Scientist: The target is a DUF3253 domain-containing protein from Dikarya, possibly just one domain of it: MSFLEKKILAMTEAREYPKTICPSEVARALTEDELHSLDCSDWRAAMDPIRREAWSLKERSLLDITQKGEVVAAHDLDEIHGPVRLRRIPEGSGSQQDP

The starting binder is an antibody Fv, numbered sequentially along each chain: VH: DVQLQESGPSLVKPSQTLSLTCSVTGDSVSLGLWSWIRKFPGNRLEYMGYVRLFGKIGYNPSLKSRISITRDTSKNQYYLDLNSVTTEDTATYYCANGGLRYWGQGTLVTVSA VL: DIVLTQSPATLSVTPGNSVSLSCRASQSVGDLLHWYQQKSHESPRLLIKYANISLSGIPSRFSGSGSGTDFTLSINSVETEDFGMYFCQQANSFPVTFGGGTKLEIK

Predicted structure:
Amino acid sequence: MSFLEKKILAMTEAREYPKTICPSEVARALTEDELHSLDCSDWRAAMDPIRREAWSLKERSLLDITQKGEVVAAHDLDEIHGPVRLRRIPEGSGSQQDP
Amino acid sequence: DVQLQESGPSLVKPSQTLSLTCSVTGDSVSLGLWSWIRKFPGNRLEYMGYVRLFGKIGYNPSLKSRISITRDTSKNQYYLDLNSVTTEDTATYYCANGGLRYWGQGTLVTVSA
Amino acid sequence: DIVLTQSPATLSVTPGNSVSLSCRASQSVGDLLHWYQQKSHESPRLLIKYANISLSGIPSRFSGSGSGTDFTLSINSVETEDFGMYFCQQANSFPVTFGGGTKLEIK
């Protein structure tokens, strides 16, 4: 399990449903060591790795990808054009229990 | 590919604790959301609860005093404990990931004297 | 808890014909309504999420529609492998709940 998956999931889980995060929030949260391990010179270079990882997470039902407030219906990452948002999976908006 | 598999006893006596294990491959139980669902005779499905990222839990209020869901990230497993069972707890028990896309095969647990 | 009422309880159909399965929620669930198929001796299979989004690999003859309280799963030209149970599930309010199911069987 890569550090990128963990960071994406941690950030989306921290954002209360139905709010979203954008991939650039994840990119800007990467440390210099993390950027280096991705062979990225800056956070902008990390946008493609993050987009691919978010798609992998969406295919595993670990988060939703949205555009303009709607969950994307695409079955292939190459079909998605333009900005996307990342959202936690809703399991109801009612009471939550924390450990 | 995410795969889940339930394991545990198929017969439990009334008043005992029903304990099941879900073994997960293809993903980490430390990430995301992991659920238990059961299906009663007569095809009624009931969502029992979850454990999710940071160890947060949510239990169906109908089971709150009896249910515990925990995980062991080193074994990549999560668990269901249901205390003080009665014959009304006889059901097929499923584990599933968040979004309920990937389900285990299900395990029938009969509660009988 | 949000109650989901599915109708009819049993739907008998000749293969090749089209059917619609109804799910009604006791209060609005927006588009947070999912559809599952469960065949004998199998676990549930997610067909449609968020009222109308088909999962990868689901035959195009399956489609979903509706919002709020009234939802429909449509199956165009039913095939023999489609017989089994169909459940709706809401994800709007915790605990998430399932409908009572519709049994699709051969006429």

Where does it sit?

Colleague: The heavy-chain loops meet the target's helical residues around A10, E13 and R60. The light chain covers target D64, V71 and A73, and both chains touch the target's C-terminal tail around E91. All the structures and outcomes here are computed, and none is measured.

Scientist: What happens with heavy-chain G99A and light-chain V96P together?

Colleague: Predicted binding is about the same, so the starting design remains the running best. In CDR-H3, G99 makes a backbone hydrogen bond to target E91, whereas alanine rests against target I89. In CDR-L3, proline only grazes E91, which valine leans on, and heavy-chain L33 loses its E91 contact. The gain and losses may cancel.

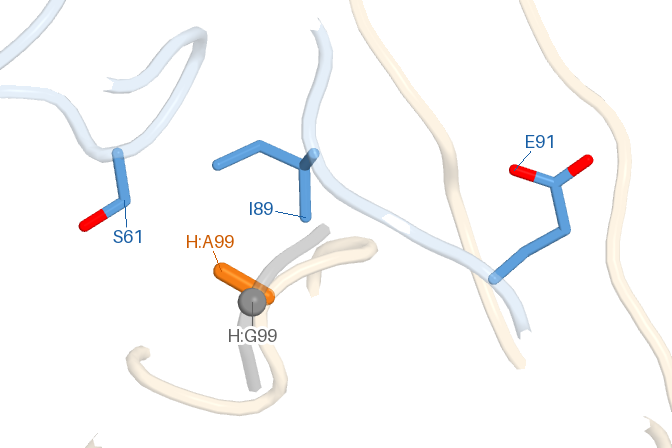
Heavy-chain G99A near target S61, I89 and E91, with the old side chain gray, the new one orange and target residues blue. Throughout, dashed lines are the polar contacts of just the one model drawn; a bond that most other predictions lack is treated as absent in the text.

Scientist: And heavy-chain L33F on its own?

Colleague: It is predicted to improve binding and becomes the running best. Leucine at this CDR-H1 position contacts target E91, while phenylalanine reaches I89 too. Heavy-chain Y50 gains a hydrogen bond to E91, and heavy-chain R52 gains one to the I89 backbone and settles against E91. The broader ring probably fills the space better, helping to hold the tail where its polar groups find partners.

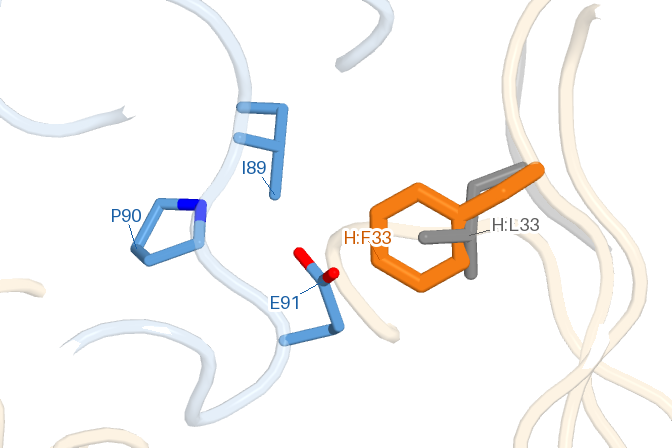
Heavy-chain L33F beside target I89, P90 and E91.

Scientist: With F33 in place, what about heavy-chain S28F plus light-chain Y50L?

Colleague: The pair is predicted to destabilize the complex severely and is dropped. The variant has no reliable docked arrangement, so only the old contacts offer clues. S28 in CDR-H1 just brushes target M1, but Y50 in CDR-L2 hydrogen-bonds to target D64 and lies against D64, V71 and P90. Leucine has neither the hydroxyl nor the flat ring, a plausible cause, though the mutations can't be separated.

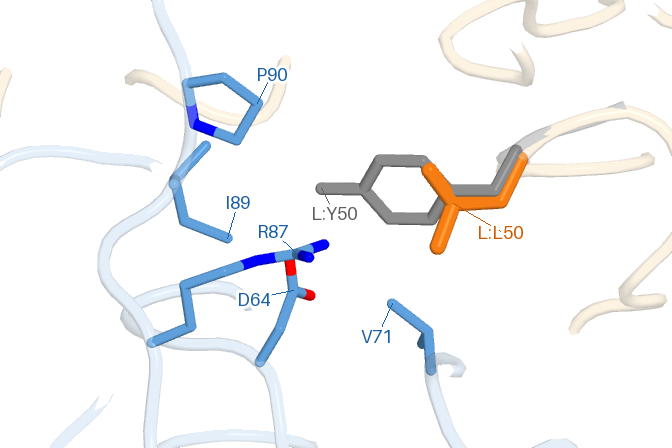
Light-chain Y50L laid onto the earlier design's pose, near target D64, V71 and P90.

Scientist: Suppose the heavy chain takes S28W and R52H.

Colleague: Binding is predicted to be badly impaired, again without a trustworthy placement, so neither is kept. R52 in CDR-H2 forms salt bridges with target E13 and E91, besides its bond to the I89 backbone. Histidine is shorter and mostly uncharged, so it is unlikely to span that network. The bulky tryptophan near target M1 could also contribute.

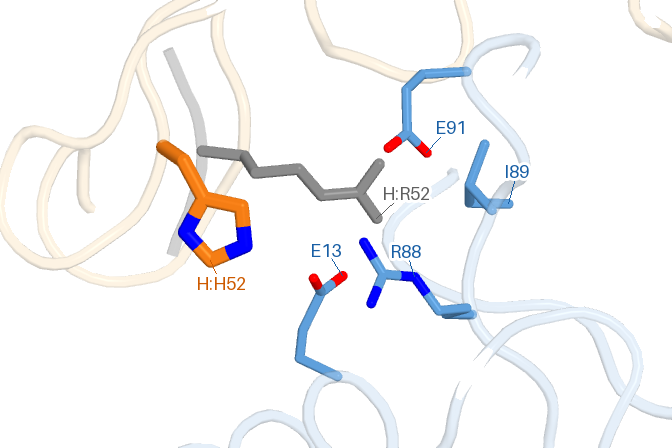
Heavy-chain R52H laid onto the earlier design's pose, among target E13, R88, I89 and E91.

Scientist: How does heavy-chain D27N fare?

Colleague: It is predicted to impair binding, and D27 stays. This CDR-H1 aspartate lies against target R60 in a salt bridge. Asparagine is nearly the same shape and still hydrogen-bonds to R60, which suggests that the negative charge itself matters.

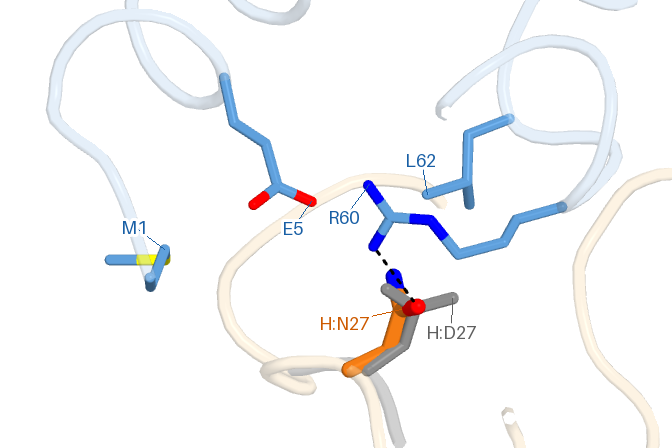
Heavy-chain D27N near target M1, E5, R60 and L62.

Scientist: And D27V at the same heavy-chain position?

Colleague: The predicted impairment is large, so the running best stands. Valine offers R60 neither charge nor a side-chain hydrogen bond, and makes no lasting contact with the target. Heavy-chain V2 also leaves R60, L31 leaves target K6, and Y50 loses its bond to E91. The order of aspartate, asparagine, then valine fits a progressive loss of polar attraction.

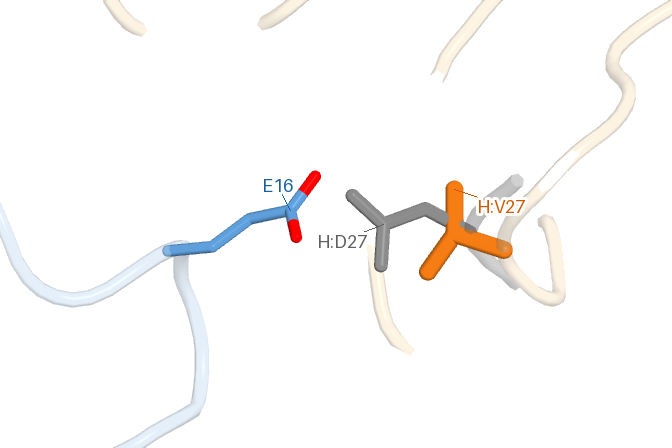
Heavy-chain D27V, with the old binder laid onto the new pose and target E16 drawn.

Scientist: What does heavy-chain G26D do alongside light-chain S56D?

Colleague: The complex's predicted stability is essentially unchanged, and the pair is not carried forward. G26 in CDR-H1 skims target R60, but the new aspartate finds no steady partner. In CDR-L2, position 56 goes from brushing target E59 and H75 to resting on H75. Heavy-chain L53 gains target L9, while V2 and D27 lose close contact with R60 and L31 with K6. An acid near an arginine doesn't guarantee a salt bridge.

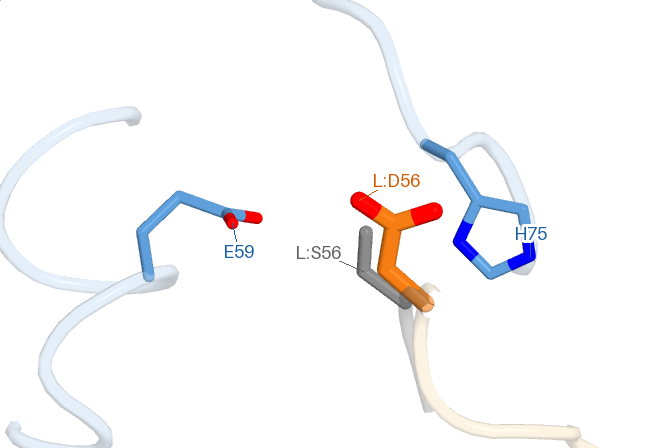
Light-chain S56D beside target E59 and H75.

Scientist: Take heavy-chain S28W with light-chain F94M.

Colleague: Together they are predicted to destabilize the complex, so both are left behind. Tryptophan makes fuller contact with target M1 than serine does. At position 94 in CDR-L3, phenylalanine and methionine alike touch the tail only lightly, around G92. Heavy-chain V2 and D27 sit less snugly against R60, and heavy-chain Y50 loses its E91 bond. Those losses may outweigh the gain, but neither mutation can be singled out.

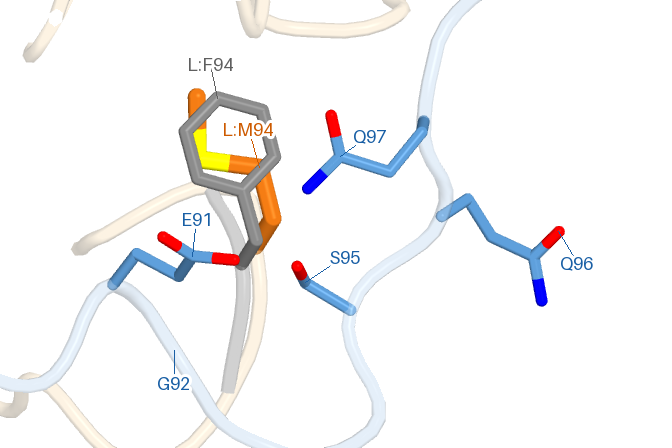
Light-chain F94M near target E91, G92, S95 and Q96.

Scientist: What about heavy-chain G99A paired with light-chain D31N?

Colleague: This variant is predicted to stabilize the complex, and both mutations join F33 in the new running best. The contacts don't explain why. Glycine and alanine both just graze target S61 and I89, and neither residue at position 31 in CDR-L1 holds a steady contact. Heavy-chain Y50 even loses its bond to E91, and N97 its bond to the R60 backbone. Alanine may stiffen CDR-H3, and asparagine removes a negative charge that lies near target E70 in the starting design. Both ideas are inferences, and the credit belongs to the pair.

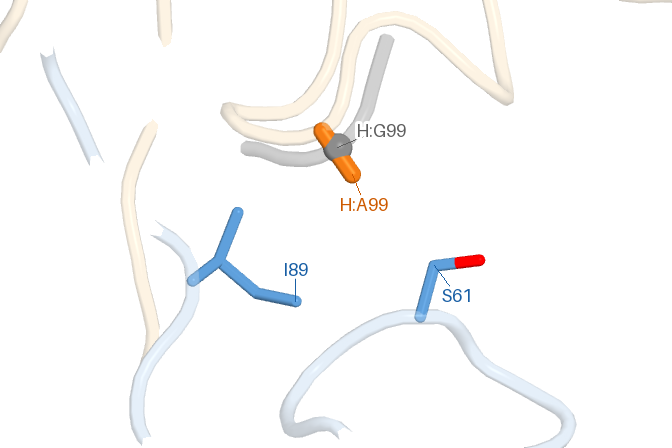
Heavy-chain G99A beside target S61 and I89.

Scientist: From there, what does heavy-chain R52K do?

Colleague: It is predicted to impair binding sharply, so arginine stays. Lysine keeps the salt bridge to target E13 but loses both E91 and the hydrogen bond to the I89 backbone. Like arginine, it sits near the like-charged target R88. Charge alone seems insufficient: arginine's broad guanidinium group can tie helix and tail together in a way that lysine's single amine apparently cannot.

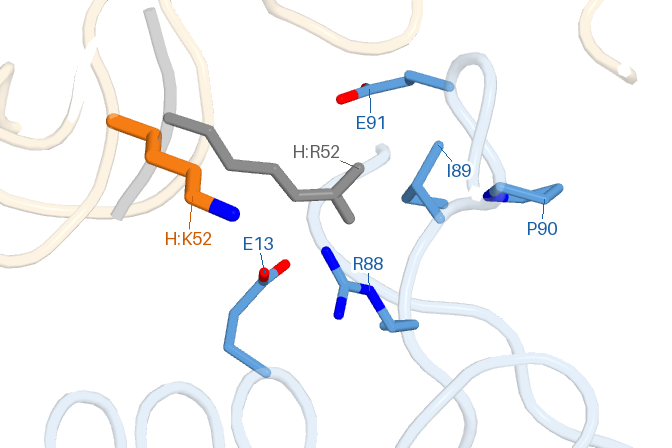
Heavy-chain R52K among target E13, R88, I89 and E91.

Scientist: How about L53Y and R101S, both in the heavy chain?

Colleague: The prediction is that they impair binding, and they are set aside. L53 in CDR-H2 rests on target E13, and tyrosine adds a hydrogen bond to it and contact with L9. Heavy-chain K56 also gains a salt bridge to E13, though F54 loses that neighbor. In CDR-H3, serine keeps R101's hydrogen bond to target S61 but not its snug fit, while heavy-chain D27 and Y102 lose close contact with R60. Gains near E13 may fail to repay losses near R60, though neither mutation is isolated.

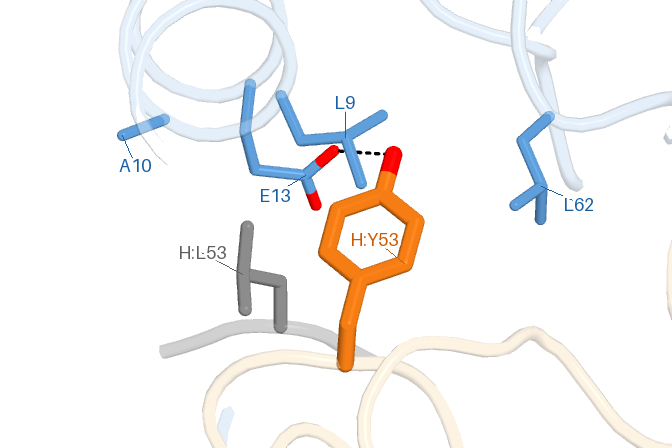
Heavy-chain L53Y near target L9, A10 and E13.

Scientist: What if the mutation is heavy-chain R52Y?

Colleague: The complex is predicted to be strongly destabilized, and the running best holds. Tyrosine lies against target E13 and hydrogen-bonds to it, but arginine's salt bridges and I89 backbone bond are gone. The binder shifts, pulling heavy-chain F33 off I89 and light-chain I53 off V71. As with lysine, engaging E13 without the tail appears inadequate.

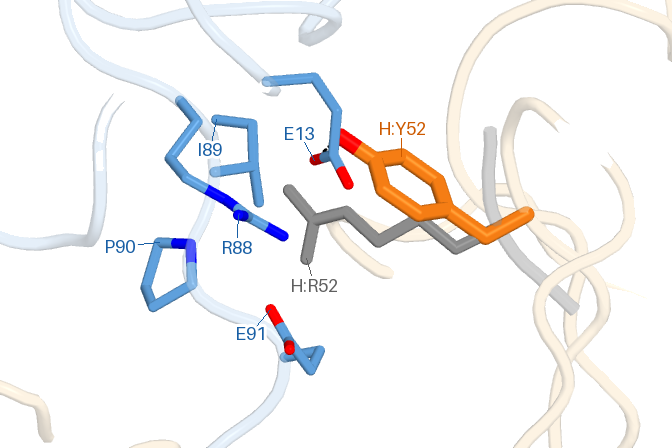
Heavy-chain R52Y among target E13, R88, I89 and E91.

Scientist: And heavy-chain G55T?

Colleague: It makes no real difference to predicted binding and isn't adopted. This CDR-H2 glycine only brushes target P99, at the tip of the tail, and threonine has no consistent contact. There seems little to lose here.

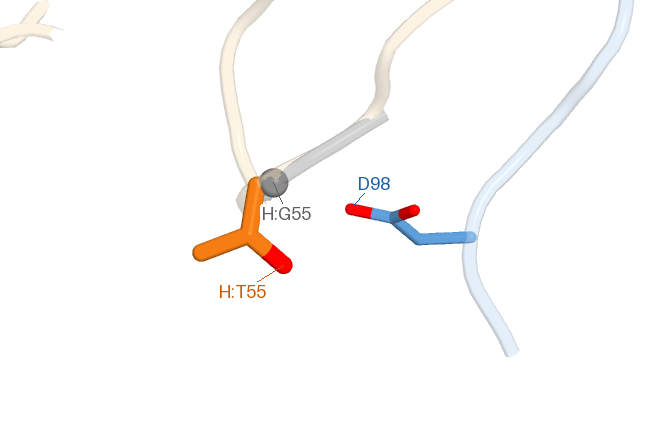
Heavy-chain G55T near target D98.

Scientist: What comes of heavy-chain R52D with light-chain S93T?

Colleague: A severe destabilization of the complex is predicted, with no dependable binding geometry, so the variant is discarded. Aspartate would put a short, negative side chain where arginine bridges target E13 and E91, probably replacing attraction with repulsion. S93 in CDR-L3 only skims target G92 and S93. The single mutations at position 52 make R52D the likelier cause, without clearing the threonine.

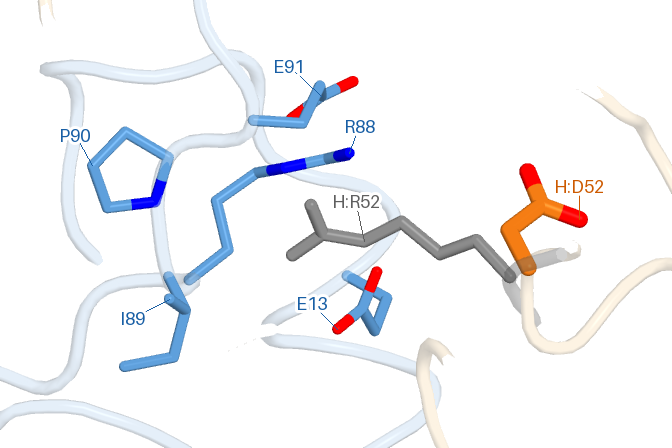
Heavy-chain R52D laid onto the earlier design's pose, among target E13, R88, I89 and E91.

Scientist: And heavy-chain R52K combined with light-chain L32Y?

Colleague: These are predicted to impair binding greatly, and neither is retained. L32 in CDR-L1 lightly touches target Y17 and P90, but the variant's placement is too uncertain to say what tyrosine does there. R52K alone already carries a large predicted cost, and the added ring doesn't rescue it.

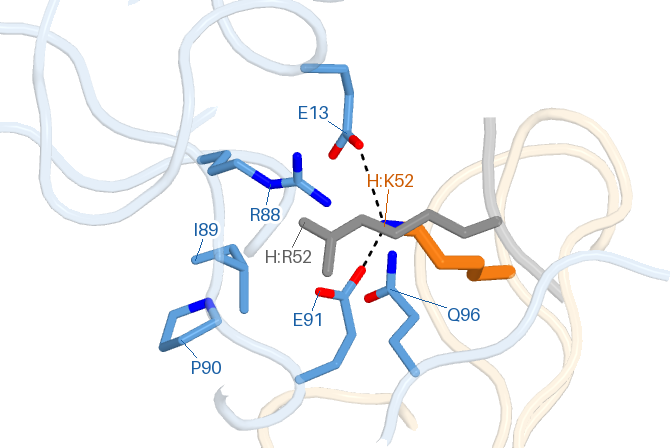
Heavy-chain R52K near target E13, I89, E91 and Q96.

Scientist: What about light-chain L32D alone?

Colleague: Predicted binding is heavily impaired, so leucine remains. Aspartate turns the light touch on target Y17 into a hydrogen bond, and light-chain A91 gains contact with P90, but heavy-chain D27 and Y102 loosen against R60. Shedding water from a charge beside a ring and a proline may cost more than the bond repays. The contacts alone don't account for so large an effect.

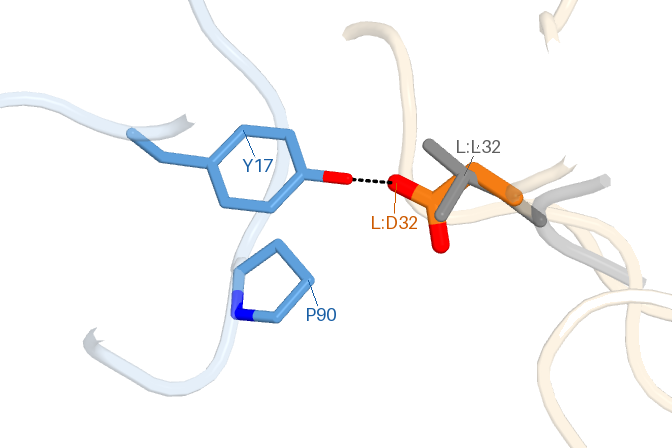
Light-chain L32D beside target Y17 and P90.

Scientist: How does heavy-chain K56N turn out?

Colleague: It is predicted to destabilize the complex greatly and is not kept. Neither lysine nor asparagine at this CDR-H2 position has a persistent target contact. Heavy-chain R52 moves closer against target E91 and light-chain F94 leaves G92, which hardly explains the result. Lysine's charge may help at a distance near the target's acidic residues, but that is conjecture.

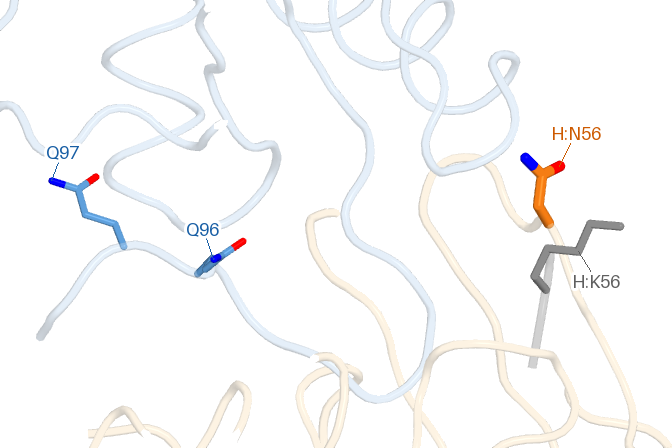
Heavy-chain K56N near target Q96 and Q97.

Scientist: So which design is best overall?

Colleague: The one carrying heavy-chain L33F and G99A with light-chain D31N. It is predicted to improve binding greatly over the start, and its interface is modelled with confidence. Its sequences are: VH: DVQLQESGPSLVKPSQTLSLTCSVTGDSVSLGFWSWIRKFPGNRLEYMGYVRLFGKIGYNPSLKSRISITRDTSKNQYYLDLNSVTTEDTATYYCANGALRYWGQGTLVTVSA VL: DIVLTQSPATLSVTPGNSVSLSCRASQSVGNLLHWYQQKSHESPRLLIKYANISLSGIPSRFSGSGSGTDFTLSINSVETEDFGMYFCQQANSFPVTFGGGTKLEIK

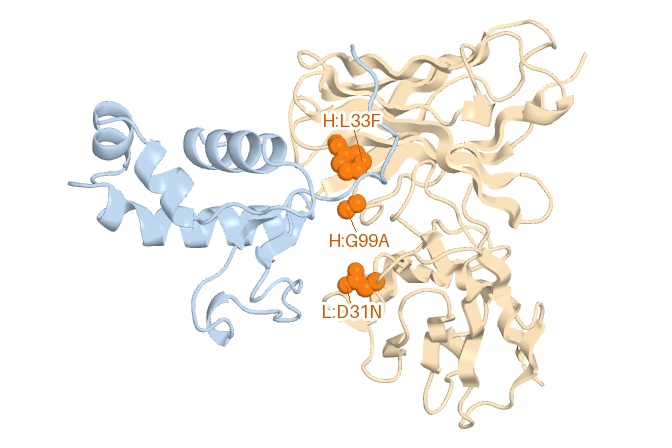
The whole final complex, with the target pale blue, the binder pale orange and side chains that differ from the start as orange spheres.

Scientist: What does this target want from a binder?

Colleague: The predictions favor arginine at heavy-chain 52, linking target E13 to E91 and the I89 backbone, with phenylalanine at heavy-chain 33 against I89 and E91. They favor an acid at heavy-chain 27 to pair with R60, which heavy-chain Y102 also contacts. Light-chain Y50 supplies a ring and hydroxyl at D64 and V71, though its importance is inferred only from a double mutation. Heavy-chain A99 and light-chain N31 are favored as a pair.

They argue against replacing heavy-chain R52, even with lysine, neutralizing heavy-chain D27, putting an acid at light-chain 32, or swapping heavy-chain K56 for asparagine despite its lack of steady contacts. A new hydrogen bond is no assurance of better predicted binding, especially when contacts around target R60 loosen as it forms.